# A Helical Minibinder on a Bacillota Receiver Domain

## The starting design and how it sits

The target is a response regulator receiver domain-containing protein from Bacillota. Receiver domains of this family typically accept a phosphoryl group on an aspartate as part of two-component signalling.

Target sequence: MKILYIEDELDKANQVKMAITNYLNDVDVCIKMSYTTGIIAIKKNCYDVILIDMSLPLYDVKYDSDEDNDFETFAGIDIMKEMDRIGNKTAVIVITAFDVLGKNDKQVNIKQLDKDIKNEFGNQYLGIVQYDSSSLEWHQILINYIKKVHDENITSR

The binder is a 74-residue helical minibinder.

Starting design: SVKEMSEEEKREFLEEFKKEFLEKAEKSKDPEMVKYVNGIIASLSIQKVSEFESPEDKNIIIQHFIDKYKELKQ

A model of the two together, with the target as the first chain:
Amino acid sequence: MKILYIEDELDKANQVKMAITNYLNDVDVCIKMSYTTGIIAIKKNCYDVILIDMSLPLYDVKYDSDEDNDFETFAGIDIMKEMDRIGNKTAVIVITAFDVLGKNDKQVNIKQLDKDIKNEFGNQYLGIVQYDSSSLEWHQILINYIKKVHDENITSR
Amino acid sequence: SVKEMSEEEKREFLEEFKKEFLEKAEKSKDPEMVKYVNGIIASLSIQKVSEFESPEDKNIIIQHFIDKYKELKQ
């Protein structure tokens, strides 16, 4: 199984990769640390599942007239839109971190973010994983999403 | 990898990337696409292109932004 993980925080990327490789055998995790290299990877290679980071709230989205500095805010949504435009139907998991001080405020938005992504991208979107460096609960959630893809690939040949 | 190039080689790669990007935008015969591409070119740096695995990856990014512009303008 080949996994693409697009994440700009090195420590988080390494912990997520370790969680995957500790629970699953025969998995190759490719990390890309920018929007640009993520897009290149998607267009050059085939993956079984793609993990994408979201770092800021969806509801403050900037478009054409806004500063490029806000691009990182919704890079994951822009990647999913690009996949949809080119007909790339690879399964997507969104993985996002909480700020410890604002965790509950941003967590209220996670349920709405999950619903909005499901409405726009349908079955290609598997779900959202809330990363928390102080807990292990997100491990099983993430592994369960990945196992669904792994089981489907085995049965579909 | 572009990251492994000398500083002079990276500058030459960046200038070639900008030139090819602008040339593709100019072939569209859309002056607003040229303005859009000039904005992207102005933000390019040696640091950003050093993330590429190979020099040919510029072609993927050039085409990506051209296609994104065309969809946004519909």

Every statement about binding here rests on computed scores for modelled complexes; none of it has been measured in a laboratory.

The starting design meets the target mainly through helix 4 and the loop before it. In that loop, binder F52 rests against target T36 and I40, while E53 forms salt bridges with target K32 and K44. Along helix 4, I60 and I61 lie over a patch built around target I40, with I60 also reaching K43 and K44 and I61 reaching T36. D57 touches I40 and pairs with K44. Further along, H64 hydrogen-bonds to target Y35 and K43 and lies against Y35, I39 and E82. Near the end of the helix, D67 and E71 both form salt bridges with target R85, and K68 forms one with D78. The surface therefore combines a greasy centre with charged residues of both signs around it. This starting design is the first working design, and each edited design below is compared with the working design of its moment.

## The loop at F52 and the first turns of helix 4

The first design carries two edits, S43H on helix 2 and F52M in the loop. It is expected to be a weaker binder, so the working design is unchanged. Neither S43 nor H43 holds a lasting contact with the target. F52 loses its place against T36 and I40, and M52 finds no replacement. The pose also shifts, I61 gains I39, and E53 loses both its lysine partners. A flexible methionine may replace an aromatic ring poorly here, but the two edits came together and cannot be separated.

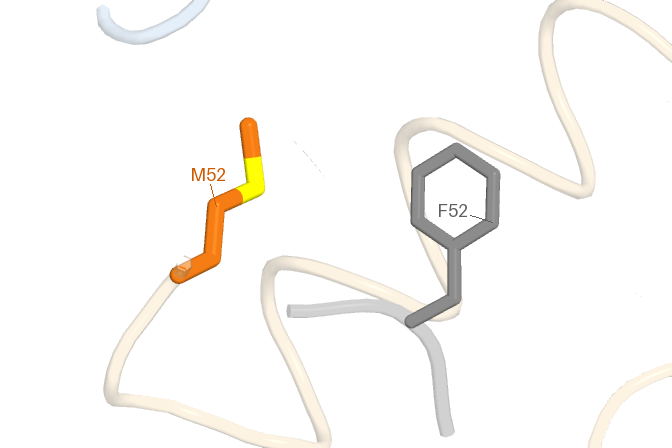
Close-up of F52M, with the old binder laid onto the new pose, the old side chain in gray and the new one in orange; target residues are blue in these views, but none is close enough to be drawn here. These views use one predicted model apiece and draw its polar contacts as dashes; the description keeps to bonds found in a majority of the models.

The next design makes a single edit, I61Q, at the helix 4 residue that lies against target T36 and I40. It scores far below the working design, which stays as it is. The model gives no dependable placement for Q61, so its new contacts cannot be read. A likely reason is polarity: glutamine brings a polar group to a spot where isoleucine offered only a greasy surface.

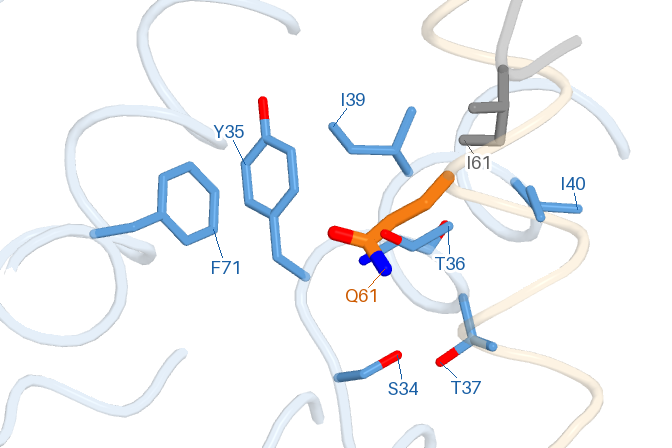
Close-up of I61Q, with the variant laid onto the earlier design's pose, near target residues S34, Y35, T36, T37, I39, I40 and F71.

E51V sits at the end of helix 3, just before the loop. This design scores about level with the working design, and the edit is not kept. E51 touches target S34 and T37 only lightly; V51 rests more firmly against T37, and the pose shifts. The extra contact brings no predicted gain, perhaps because this position lies at the margin of the interface.

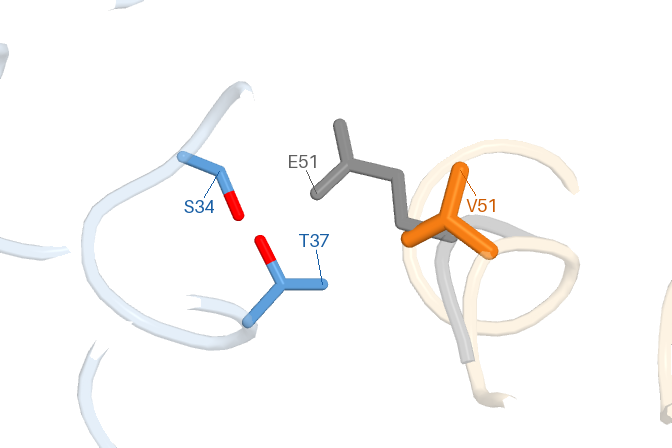
Close-up of E51V, near target residues S34 and T37.

## Along helix 4

Two helix 4 edits come next, I60D and D67W. Together they make a design that is expected to be a much weaker binder, and neither is carried forward. I60 had covered target I40, K43 and K44, and D67 had paired with R85. The model does not place either new side chain reliably. Aspartate gives up the greasy surface that met I40, and tryptophan gives up the negative charge that met R85. Either loss could matter, and this design cannot say which matters more.

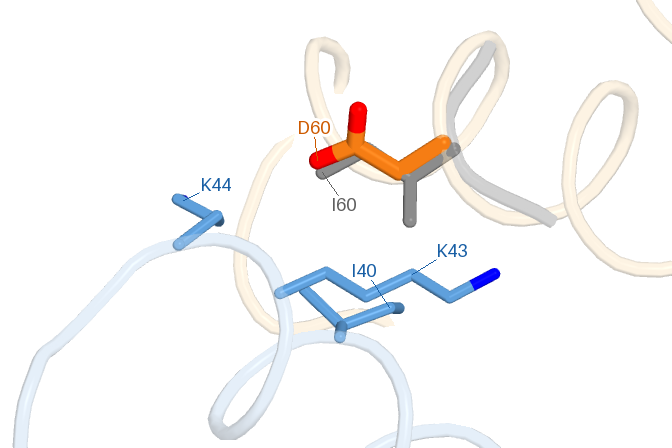
Close-up of I60D, with the variant laid onto the earlier design's pose, near target residues I40, K43 and K44.

I61V and H64F are also made together on helix 4. Again the result scores far below the working design, which is kept. I61 had rested against T36 and I40, while H64 had both hydrogen-bonded to Y35 and K43 and lain against Y35, I39 and E82. Neither replacement has a trustworthy position in the model. Valine is smaller than isoleucine, and phenylalanine cannot form histidine's side-chain hydrogen bonds, so both changes plausibly cost something, in unknown shares.

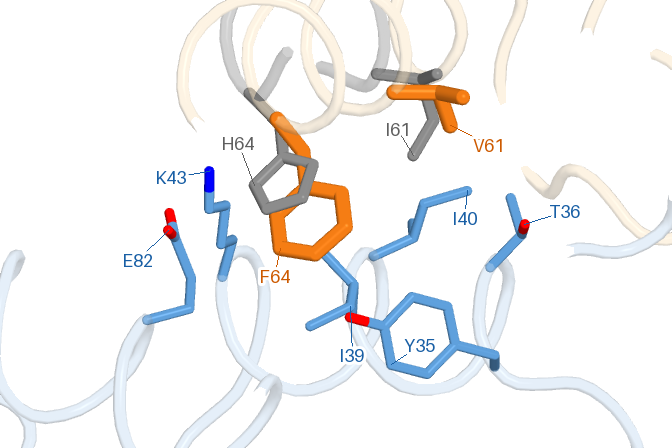
Close-up of H64F and I61V, near target residues Y35, T36, I39, I40, K43 and E82.

The following design pairs D57E with I60L, two conservative edits on helix 4. Even so, it is expected to be a far weaker binder, and the working design stands. E57 keeps both the touch on I40 and the salt bridge with K44. L60 keeps only K44, losing I40 and K43. Elsewhere, E51 gains contacts with target M33 and a hydrogen bond to T37, while D67 loses its salt bridge with R85. The different shape of leucine may explain the thinner contact at position 60, but the edits were not tested apart.

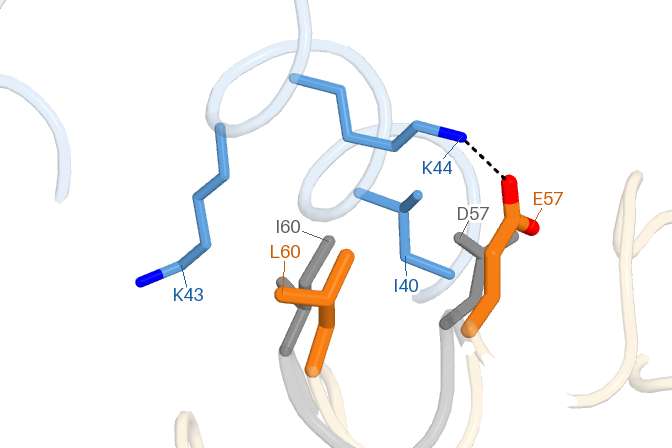
Close-up of I60L and D57E, near target residues I40, K43 and K44.

## The loop acid and the far end of helix 4

S43A on helix 2 and E53D in the loop make up the next design. It scores below the working design, and both edits are dropped. Position 43 has no lasting contact before or after. E53 had paired with target K32 and K44; D53 pairs with neither, and the pose shifts. Aspartate carries the same charge on a shorter side chain, so reach is a plausible reason, although S43A was present too.

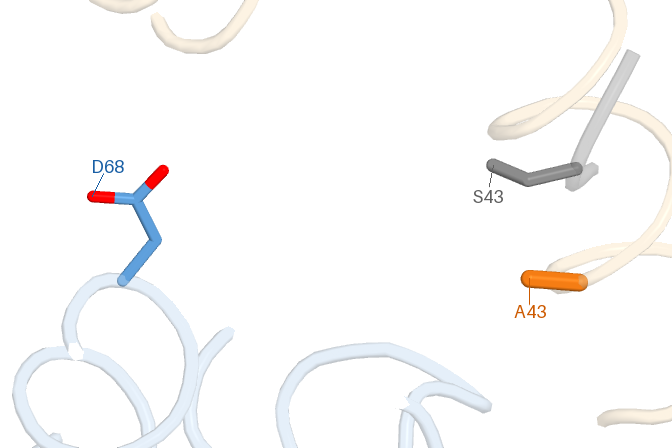
Close-up of S43A, near target residue D68.

K68I changes a single residue near the end of helix 4. The design is expected to be a much weaker binder and does not replace the working design. K68 had formed a salt bridge with target D78; I68 has only a light touch on Y35. The pose moves, E53 loses K32 and K44, and E56 picks up K44 instead. Swapping a positive charge for a greasy side chain leaves acidic D78 without its partner, which probably contributes.

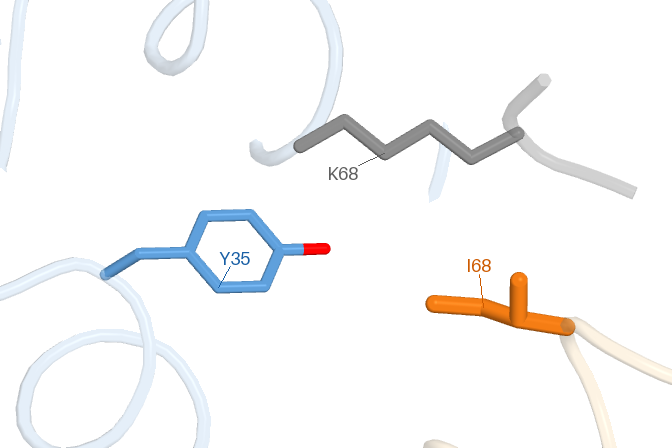
Close-up of K68I, with the old binder laid onto the new pose, near target residue Y35.

The next design combines G39K on helix 2 with E71A on helix 4. It is expected to be a stronger binder, and both edits are carried forward in a new working design. The contacts do not explain why. K39 has no lasting contact in this model, as G39 had none, and A71 gives up the salt bridge that E71 made with target R85. D67 also pairs with R85 in the starting design, so E71 was not that residue's only acidic partner. Which edit helps is not settled here.

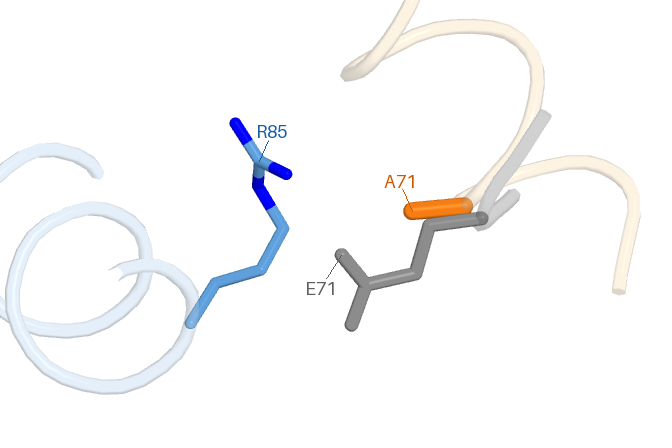
Close-up of E71A, near target residue R85.

## Helix 3 and helix 2

K48E reverses the charge of one helix 3 residue. This design scores above the working design and takes its place. K48 had no lasting contact with the target. E48 lies against S34, T36 and Y59 and hydrogen-bonds to T36 and Y59, while binder Y36 now rests against target D60. The new polar contacts, made to residues that carry hydroxyl groups, are a reasonable explanation for the predicted gain.

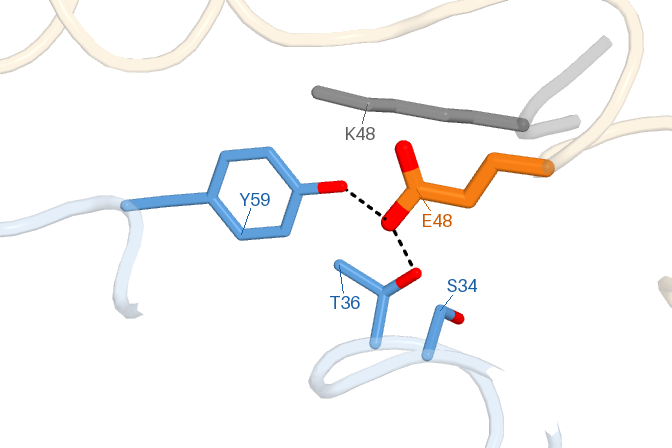
Close-up of K48E, near target residues S34, T36 and Y59.

E32F is made at the start of helix 2. The outcome is about level, and E32 stays. In the working design, E32 hydrogen-bonds to target Y63 through both its backbone and its side chain. F32 exchanges these bonds for contact with the Y63 ring, and Y36 loses D60. Aromatic contact may roughly make up for the lost hydrogen bonds.

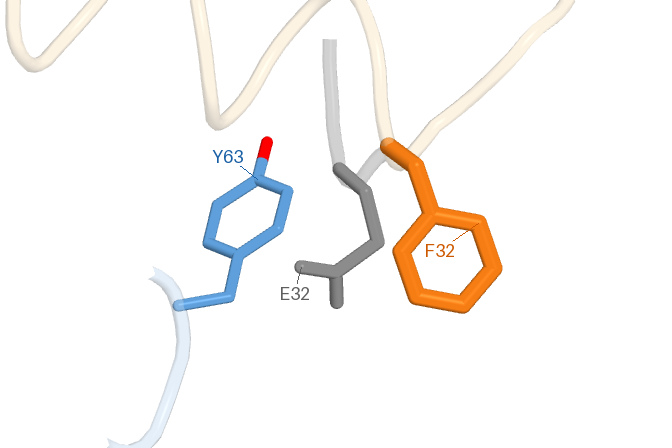
Close-up of E32F, near target residue Y63.

## Helix 4, the loop and position 43

H64D and D67Q enter helix 4 together. The design scores far below the working design, and neither edit is kept. H64 had hydrogen-bonded to Y35 and E82 and lain against Y35, I39 and E82. D64 keeps Y35 and I39 but sets a negative charge near negative E82. Q67 still touches R85 but, being neutral, cannot form the salt bridge. Contacts from Y36, E48 and F52 thin out as well. Both charge changes look unfavorable, though their separate costs are unknown.

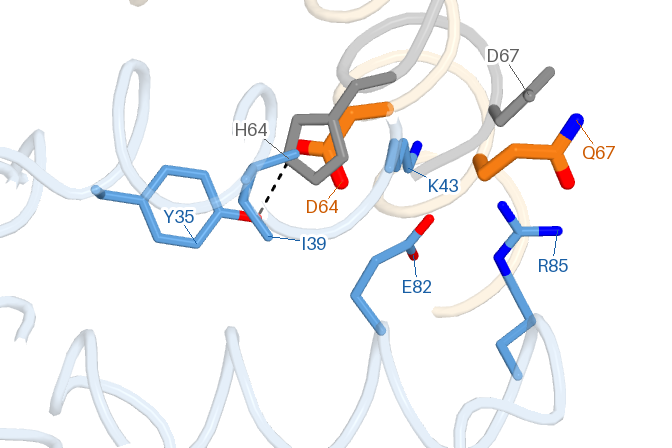
Close-up of H64D and D67Q, near target residues Y35, I39, K43, E82 and R85.

The next pair is E51K, at the end of helix 3, and F52V, in the loop. This design is expected to be a far weaker binder, and the working design remains. Position 51 grazes T37 before and after. F52 had rested against T37 and I40, whereas V52 makes only slight contact with I40, and E53 loses K44. The smaller side chain at 52 covers less of the target, a likely part of the cost, but E51K cannot be excluded.

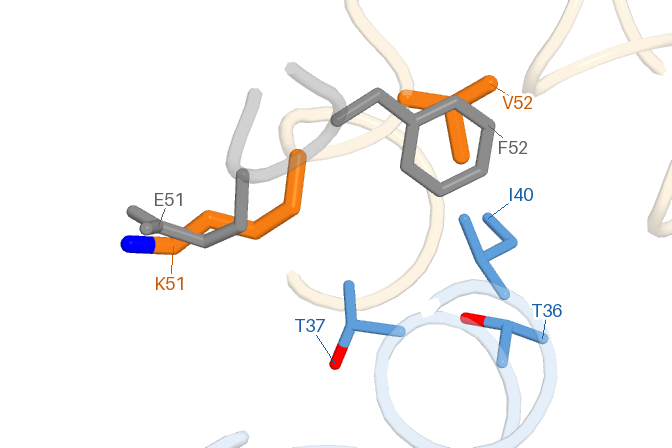
Close-up of F52V and E51K, near target residues T36, T37 and I40.

S43I is made alone on helix 2, where S43 now touches target Y59. The design scores below the working design, so serine is retained. I43 still touches Y59, and the one recorded loss is Y36 against D60. That same loss accompanied E32F without a clear change, so the contacts do not account for the result.

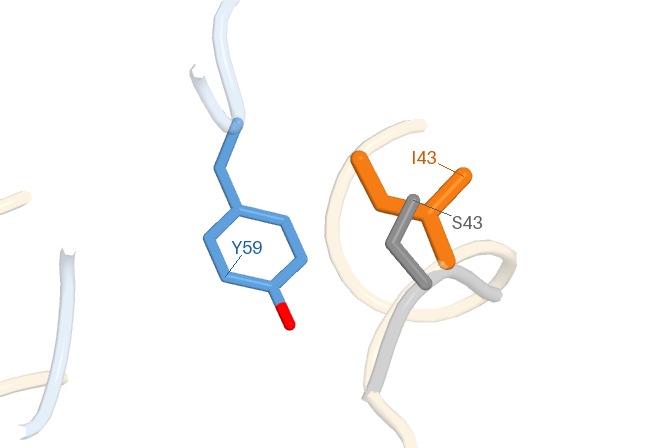
Close-up of S43I, near target residue Y59.

F52L then tests the loop position by itself. It is expected to be a much weaker binder, and F52 stays. L52 only skims I40 and loses T37, while I61 loses I39. Leucine is greasy too, so greasiness alone seems insufficient; the broader aromatic ring is probably what helps.

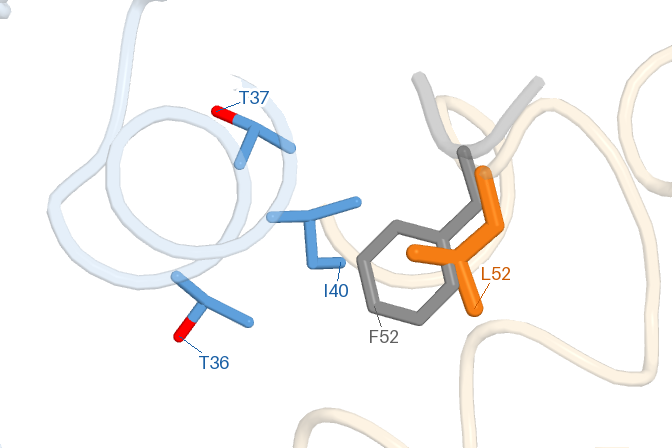
Close-up of F52L, near target residues T36, T37 and I40.

## Position 39 on helix 2

K39G returns one earlier edit to glycine. The design scores about level with the working design, and K39 is retained. In the current model, K39's side chain hydrogen-bonds to the backbone of target K62 and Y63 and lies against Y63. G39 makes none of these contacts, though L72 moves against Y63. That new contact may offset part of the loss.

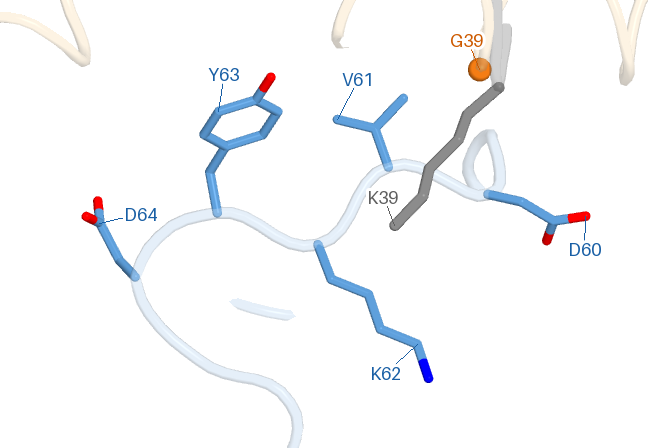
Close-up of K39G, near target residues D60, V61, K62, Y63 and D64.

## The final design

The last working design is the overall best. It differs from the start by G39K, K48E and E71A, and is expected to be a much stronger binder than the starting design.

Final design: SVKEMSEEEKREFLEEFKKEFLEKAEKSKDPEMVKYVNKIIASLSIQEVSEFESPEDKNIIIQHFIDKYKALKQ

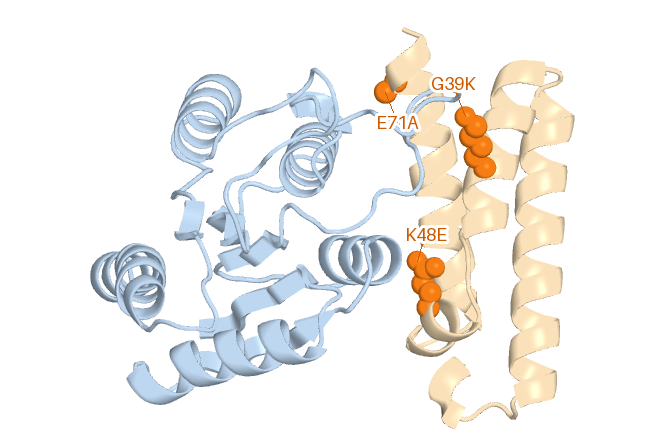
The whole final complex, with the target in pale blue, the binder in pale orange and the side chains that differ from the start as orange spheres.

## What this target wants from a binder

The predictions favor a greasy core facing target T36, T37, I39 and I40. An aromatic side chain suits position 52: leucine alone is much weaker, and methionine and valine also fare poorly, though each came with another edit. Isoleucine suits position 61, where glutamine alone is costly. Isoleucine also looks best at 60, but both alternatives there were tested in pairs.

Around that core, charge should be matched to the target. K68 facing acidic D78 is well supported by a single edit. Acids at 53 and 57 face lysines, and D67 faces R85; keeping them is sensible, but the evidence comes only from paired edits. The same caution applies to H64, whose replacements by phenylalanine and aspartate both came with a second change. Not every salt bridge is needed, since the design that lost E71's bond to R85 was predicted to improve.

On helix 3, glutamate at 48 is the clearest single gain, adding polar contacts with T36 and Y59. At 43, the small polar serine is preferred over isoleucine. Positions 32, 39 and 51 appear more tolerant, each with a single edit that changed little. What the predictions advise against is a polar side chain at 61, a smaller or non-aromatic one at 52, and the loss of positive charge at 68.